The target's only phenylalanine sat at one side of the binding site, next to a histidine and a methionine. From there the site ran across alanines and leucines to the end of a helix and an acidic chain terminus. The target was a putative transcriptional regulator from Alphaproteobacteria, possibly just one domain of it, and the binder was a helical miniprotein of 94 residues.

Target sequence: MSGMPLIAGCLIGGICGLRSSMGDIQNRLGRNVARLRKAAGMSQETFADHVPIARSYISDIERGARNPTIEVVERLAKALGVNAGTLLD

Starting binder: SEAELAELMQEMRAVFKKAKKSEAGPLALQHAGFVTTMNNPSVSDEEKDKQMRDFEKRILDHLKKQPEIAKEFKRVLAEFRRARQEEVRARRAQ

Structure prediction before any mutation:
């Protein structure tokens, strides 16, 4: 009774955990982008022009508030000189 | 040795600072990424090799109009590649 079928349906609840996991990935991406940009001595504006991408998009990414497309992640990785996987570490 | 590799990475940065101002920022980005990758123990030796080849291609593209600086970079990268190969071989022999 105890929700054993809901535990199976809570494999769907594991989907809720995916939301938390996605937030963690977005935060890791943002921290890595910010760290590498700052190590190079670049402002968000200068970096955004270099990628290229909108400045506001970079700001959102760095604070973990945006889930960018795979294409955007690849462009960021190329601009930052790393593999896309390294950005998500 | 790790000290030798670190010195060679700093030498690469010094080479990049000689580039035209328009390229200095992009080169600094590439250097920061390279240092991060090469110092990351979670990245396999094979992936580091791939990243080093990609790094070389990107740097040479940025320096295509500055052949003297490109030549200096190639020398430092060759020394870095040799020193790294020795470190990898030593690690695998254990």

Every structure here was a computed model, and every outcome a prediction drawn from such models, not a measurement. Each round was compared with the template, meaning the best design up to then. Replacements always refer to the binder.

Round 1 changed Leu29 to Phe, Gln30 to Tyr, Phe34 to Leu and Thr36 to Tyr, all in helix 2, and ranked worse. Leu29 had rested against the target's Ala40, Met42, Phe47 and His50, Gln30 had hydrogen-bonded to the backbone of Lys78 and Ala79, and Thr36 to Arg35. The variant had no reliable binding pose. New rings may have crowded the interface, but no single replacement could be blamed.

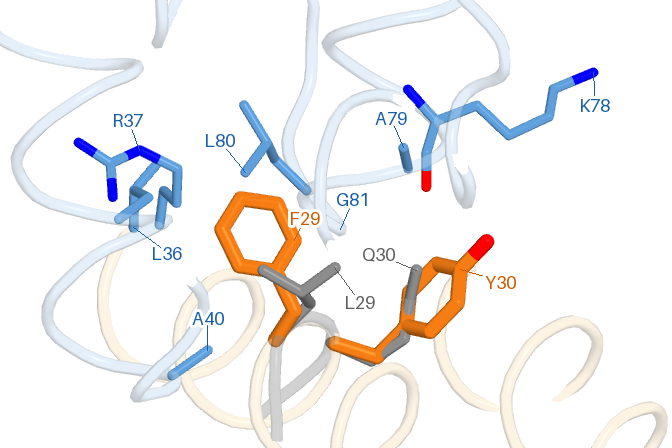
Leu29 to Phe and Gln30 to Tyr, overlaid on the template's pose near target Ala40, Lys78 and Ala79, with old side chains gray, new ones orange and target residues blue. Dashes in these pictures mark polar contacts in a single prediction; some don't hold up in repeat predictions, and the text doesn't count them.

Round 2, Arg58 to Gln in helix 3, was predicted to destabilize the complex. The arginine had lain against the target's Gly81, and with glutamine the binder could not be placed with confidence. The shorter, neutral side chain perhaps failed to reach that loop.

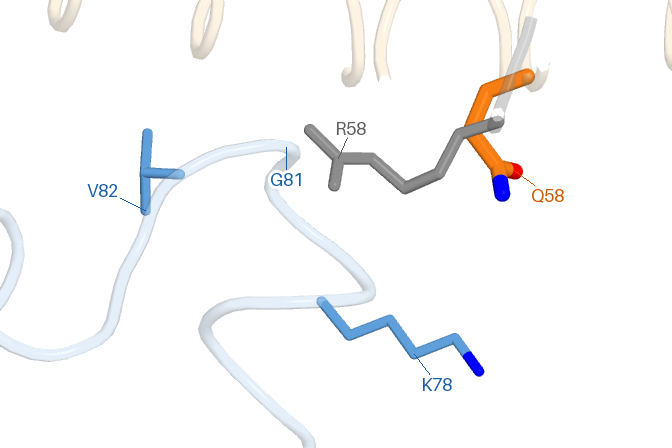
Arg58 to Gln, with target Lys78, Gly81 and Val82.

In round 3, Ala28 to Tyr, Leu29 to Gln and Thr37 to Ala in helix 2, with Gln51 to Glu in helix 3, were computed to be unfavorable. No dependable pose emerged. Plausibly, tyrosine was too bulky where alanine had met the target's Ala40, or glutamine too polar for the patch around Phe47. The starting design remained the template.

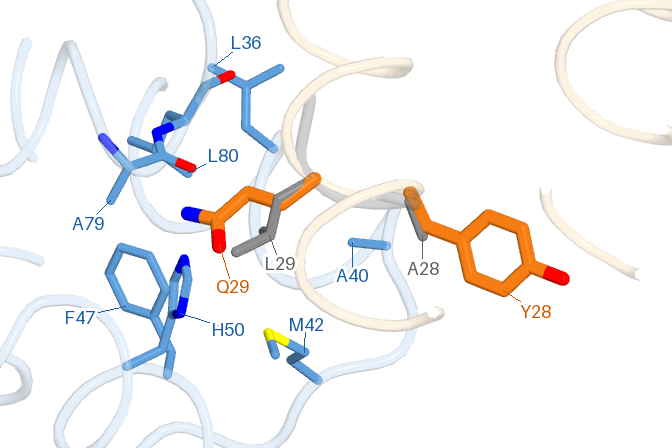
Leu29 to Gln and Ala28 to Tyr on the template's pose, with target Ala40, Met42, Phe47 and His50.

Round 4 tried Thr36 to Tyr alone, and it ranked far better. Threonine's hydrogen bond to the target's Arg35 gave way to a ring lying against Leu36 and Thr86. Covering that partly nonpolar surface was apparently worth more than an exposed polar contact. The tyrosine entered the template, although it had been part of a losing combination in round 1.

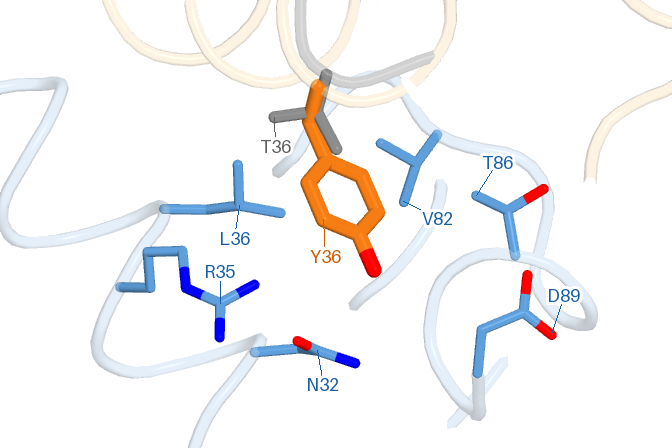
Thr36 to Tyr, with target Arg35, Leu36 and Thr86.

Round 5 paired Asn40 to Asp, in the loop after helix 2, with Arg53 to Glu in helix 3, and was predicted to be strongly deleterious. Asn40 had hovered by the target's Thr86 and Asp89, so the replacement brought two negative charges close together. Repulsion was the likely cause, though position 53, which made no lasting target contact in either form, could have contributed.

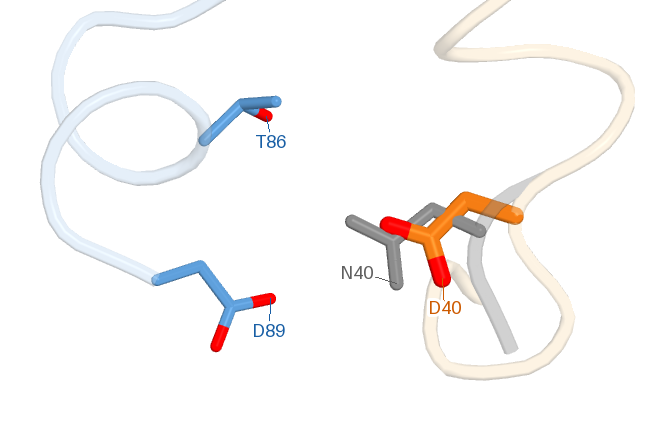
Asn40 to Asp, with target Thr86 and Asp89.

Met9 to Phe in helix 1 and Lys71 to Glu in helix 4, tested in round 6, were predicted to be beneficial. Neither position engaged the target before or after, but the binder's Tyr36 gained a hydrogen bond to the backbone of Thr86. Any effect was presumably indirect. Both replacements were carried forward.

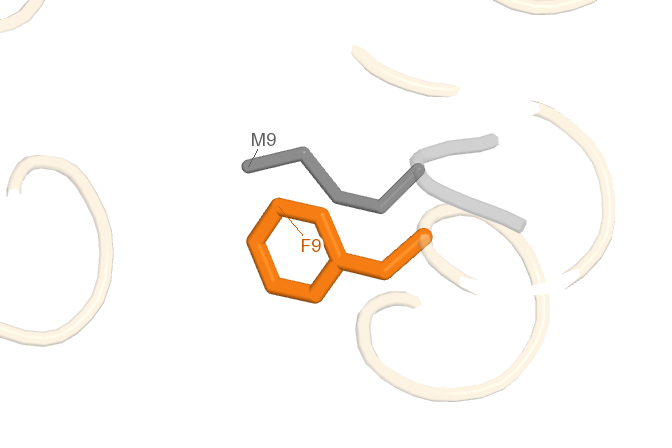
Met9 to Phe, with no target residue close enough to draw.

Round 7 combined Leu5 to Ile, Tyr36 to Lys, Glu56 to Lys and Lys65 to Asp, and ranked far worse, leaving no credible pose. Of these, only Tyr36 had been in steady contact, packing against the target's Leu36 and Thr86 and hydrogen-bonding to Asn32 and the Thr86 backbone. Exchanging its ring for a flexible, charged chain was the leading suspect.

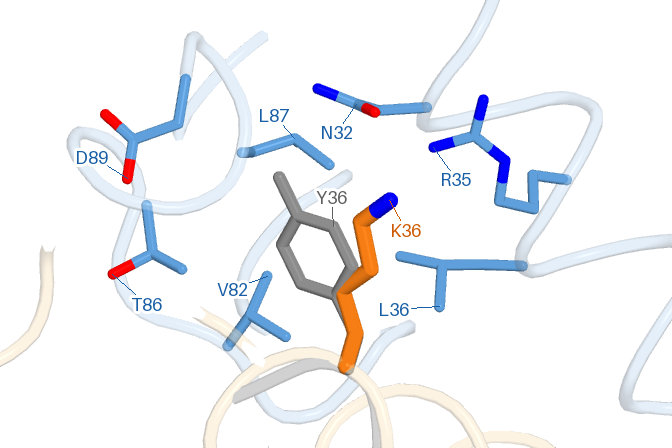
Tyr36 to Lys on the template's pose, with target Asn32, Leu36 and Thr86.

Round 8, Gln85 to Arg in helix 4, was predicted to be neutral. Neither side chain held a contact with the target, and the template stayed as it was.

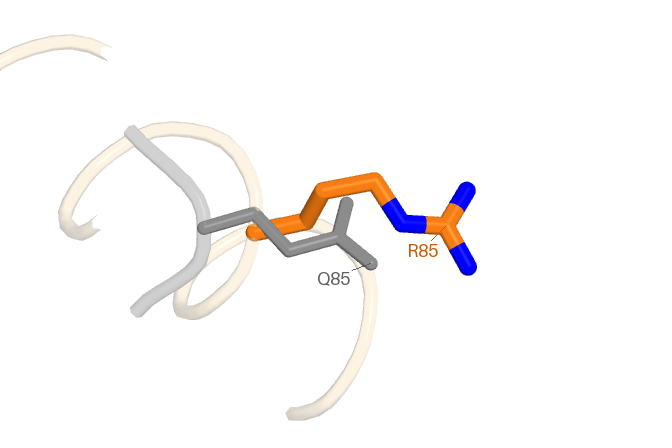
Gln85 to Arg, with no target residue within drawing range.

Round 9 changed Gly25 to Thr and Leu29 to Val in helix 2, and was computed to be highly unfavorable. Gly25 had just skirted the target's Met42 and His50, while Leu29 had covered the Phe47 patch as far as Ala79. The pose became uncertain. Valine may have been too short, and both new side chains branch close to the backbone, which helices tolerate poorly.

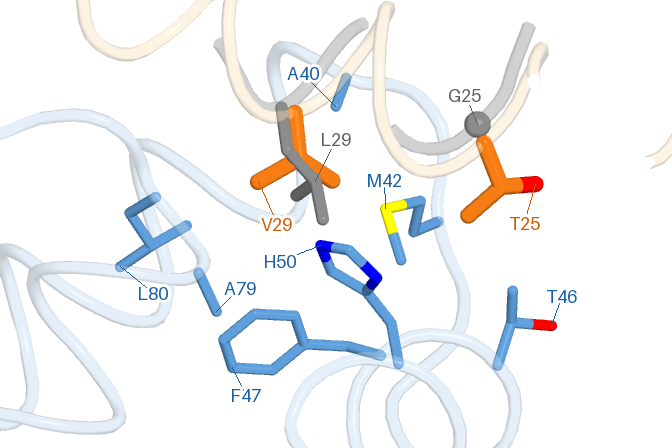
Leu29 to Val and Gly25 to Thr, with target Met42, Phe47 and His50.

Round 10 brought together Pro26 to Ala in helix 2, Glu47 to Asp and His62 to Arg in helix 3, and Gln85 to Arg. The combination ranked better. Contacts did not explain why: alanine only grazed the target's His50, where proline had packed, and position 47 lost its hydrogen bond to Asn83. Neither arginine engaged the target. All four joined the template, with none individually credited.

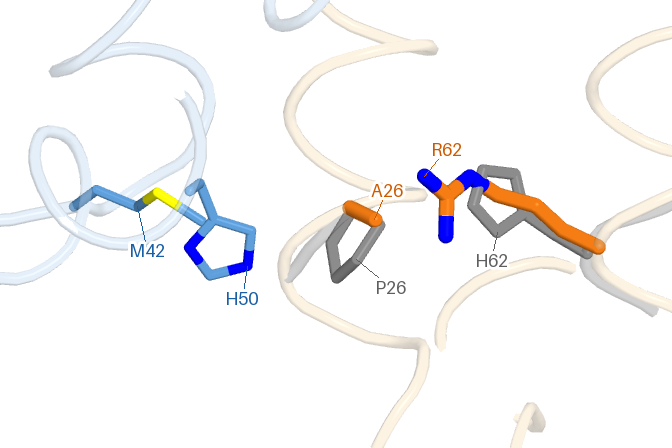
Pro26 to Ala and His62 to Arg, with target Met42 and His50.

With Arg58 to Leu, round 11 was predicted to destabilize the complex severely. In this template the arginine hydrogen-bonded to the backbone of the target's Gly81. Leucine could offer no such bond, and the model settled on no trustworthy pose.

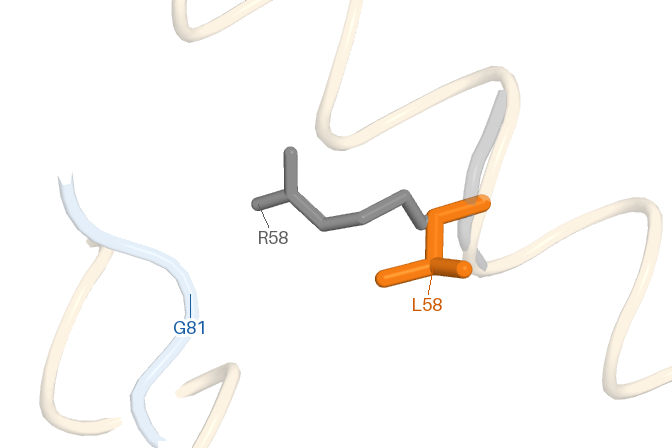
Arg58 to Leu on the template's pose, beside target Gly81.

Round 12, Leu29 to Met, was predicted to stabilize the complex. Methionine kept the contacts with the target's Met42, Phe47, His50 and Ala79, and reached Leu80 in place of Ala40, against which the binder's Ala32 now packed. A longer, unbranched nonpolar chain seemed to follow this patch more closely. It was adopted into the template.

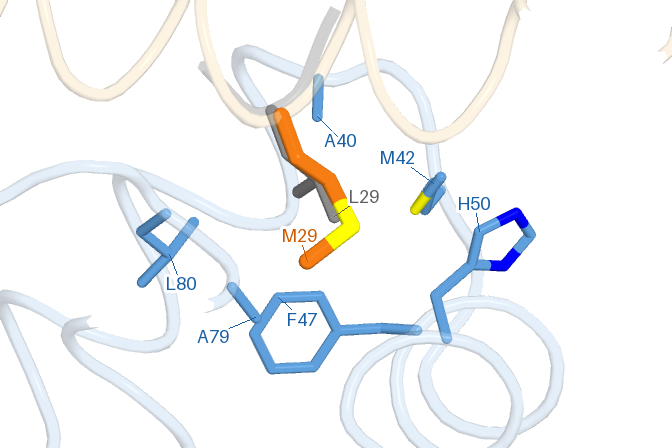
Leu29 to Met, with target Met42, Phe47, His50, Ala79 and Leu80.

Tyr36 to Trp, in round 13, ranked about level with the template. Tryptophan still lay against the target's Asn32 and Leu36, added Arg35 and hydrogen-bonded to Thr86, but lost the hydrogen bond to Asn32. Either large ring with a polar group appeared to serve, and tyrosine was retained.

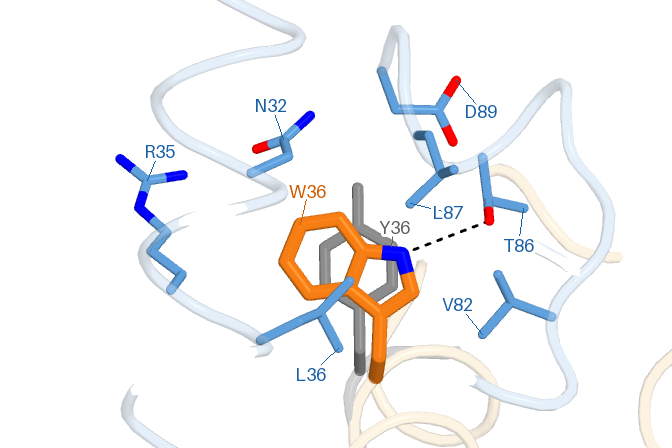
Tyr36 to Trp, with target Asn32, Arg35, Leu36 and Thr86.

In round 14, Gly33 to Glu in helix 2 and Gln51 to Tyr in helix 3 ranked far worse, with no convincing pose. Gly33 had sat close to the target's Leu36, Leu80 and Val82, probably a cramped and greasy place for a carboxylate. Gln51 had hydrogen-bonded to the Gly81 backbone, so either replacement could have done the damage.

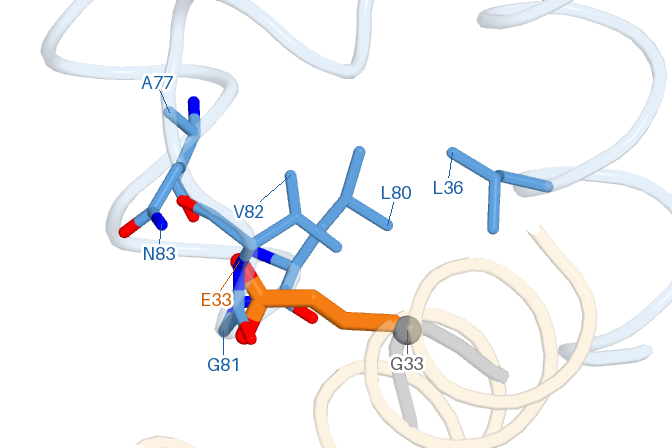
Gly33 to Glu on the template's pose, with target Leu36, Leu80 and Val82.

Round 15 changed Gln30 to Met and Ala32 to Ser in helix 2, and was computed to be very unfavorable. Methionine forfeited the hydrogen bonds to the backbone of the target's Lys78 and Ala79, and the binder's Arg58 switched from Gly81 to Lys78. Serine kept alanine's packing on Ala39 and Ala40 and even bonded to the backbone of the target's Leu36. That left the missing glutamine amide as the likelier cause, since it had suited the exposed carbonyls at a helix end.

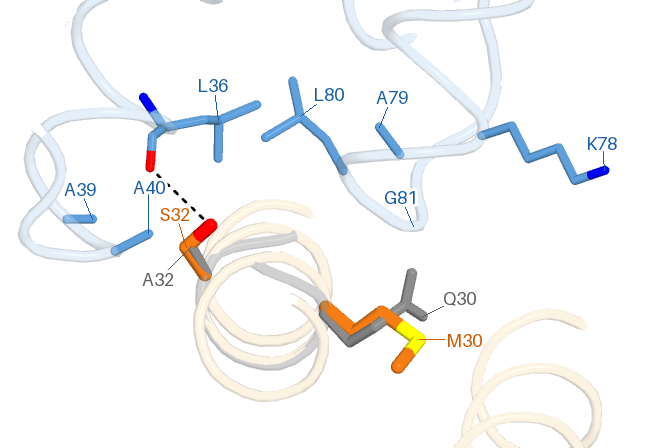
Ala32 to Ser and Gln30 to Met, with target Leu36, Ala39, Lys78 and Ala79.

Round 16 made Ala26 to Ser, Leu27 to Ala and Met29 to Leu in helix 2, plus Val43 to Thr in the following loop. The set was predicted to be markedly deleterious. Position 29 lost its packing on the target's Ala79 and Leu80, and Tyr36 lost its hydrogen bonds to Asn32 and Thr86. A new backbone hydrogen bond between the binder's Gly33 and Leu80 evidently did not compensate. The result agreed with round 12, although the other replacements may have shared the blame.

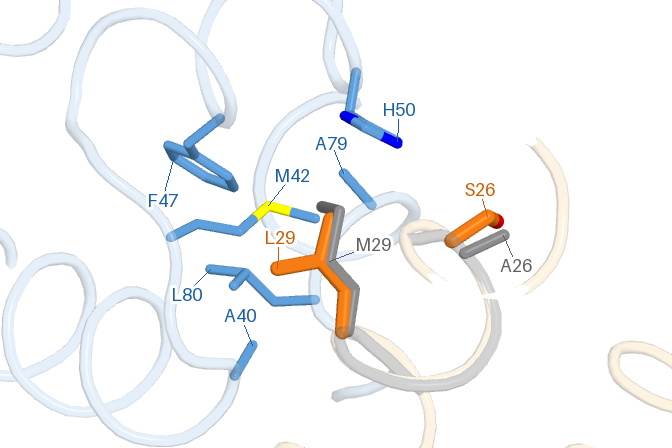
Met29 to Leu and Ala26 to Ser, with target Phe47, His50, Ala79 and Leu80.

Round 17, Arg58 to Tyr, ranked far worse. The hydrogen bond to the target's Gly81 vanished with nothing in its place, and Tyr36 no longer packed against Asn32. Taken with glutamine and leucine, this suggested that arginine's reach and charged, hydrogen-donating tip mattered more than bulk or polarity alone.

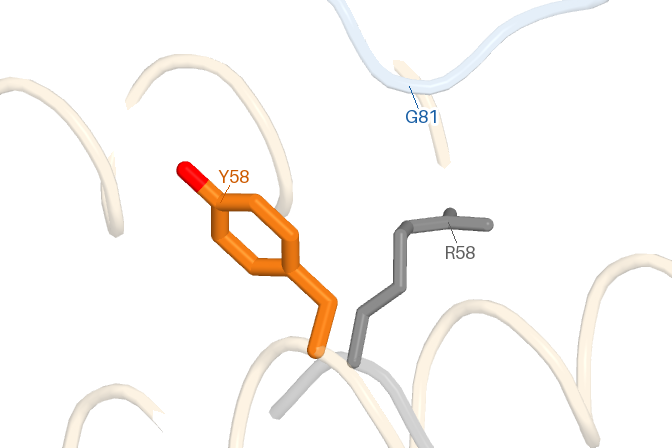
Arg58 to Tyr, beside target Gly81.

Round 18 combined Arg13 to Lys in helix 1 with Gly25 to Asp, Ala26 to Ser and Arg58 to Gln, and was predicted to destabilize the complex greatly. Aspartate gained packing on the target's Met42 and His50, while positions 13 and 26 stayed marginal. However, position 58 let go of Gly81, and Gln30 lost its bonds to Lys78 and Ala79. Arg58 to Gln had already ranked worse alone, making it a probable contributor.

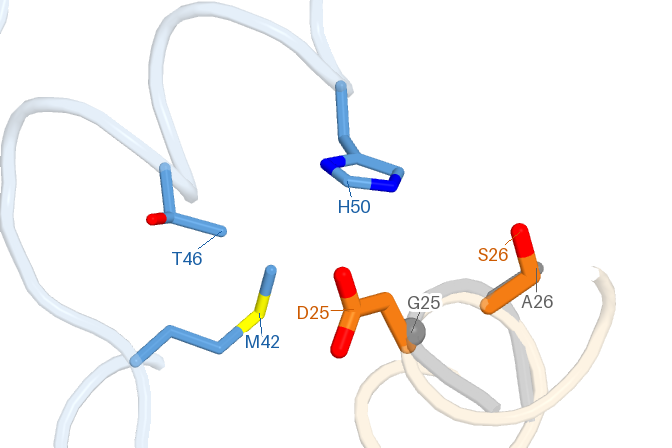
Gly25 to Asp and Ala26 to Ser, with target Met42, Thr46 and His50.

The best design overall was the template from round 12, which ranked far better than the start and had a confidently modeled interface. It carried Met9 to Phe, Pro26 to Ala, Leu29 to Met, Thr36 to Tyr, Glu47 to Asp, His62 to Arg, Lys71 to Glu and Gln85 to Arg.

Final binder: SEAELAELFQEMRAVFKKAKKSEAGALAMQHAGFVYTMNNPSVSDEDKDKQMRDFEKRILDRLKKQPEIAEEFKRVLAEFRRARREEVRARRAQ

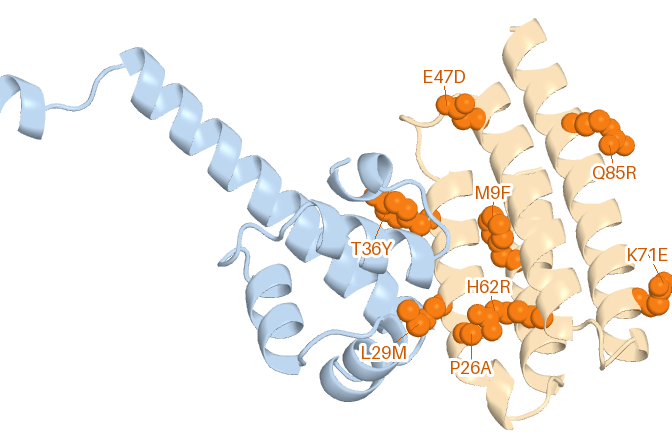
The whole final complex, with the target pale blue, the binder pale orange and side chains that differ from the start as orange spheres.

The predictions favored two nonpolar anchors on helix 2: a long, flexible methionine at binder position 29 for the target's Met42, Phe47, His50, Ala79 and Leu80, and tyrosine or tryptophan at 36 for Asn32, Leu36 and Thr86. They also favored hydrogen-bond donors facing the target's backbone from Lys78 to Gly81. Arg58 had the firmest support, while the evidence for Gln30 and Gln51 came only from combined replacements.

More tentatively, the models preferred small residues at binder positions 28, 32 and 33, and a neutral asparagine at 40 beside the target's Asp89. They argued against giving up Arg58 and, from combined replacements, against a short, polar or aromatic residue at 29, lysine at 36, and an acid at 33 or 40.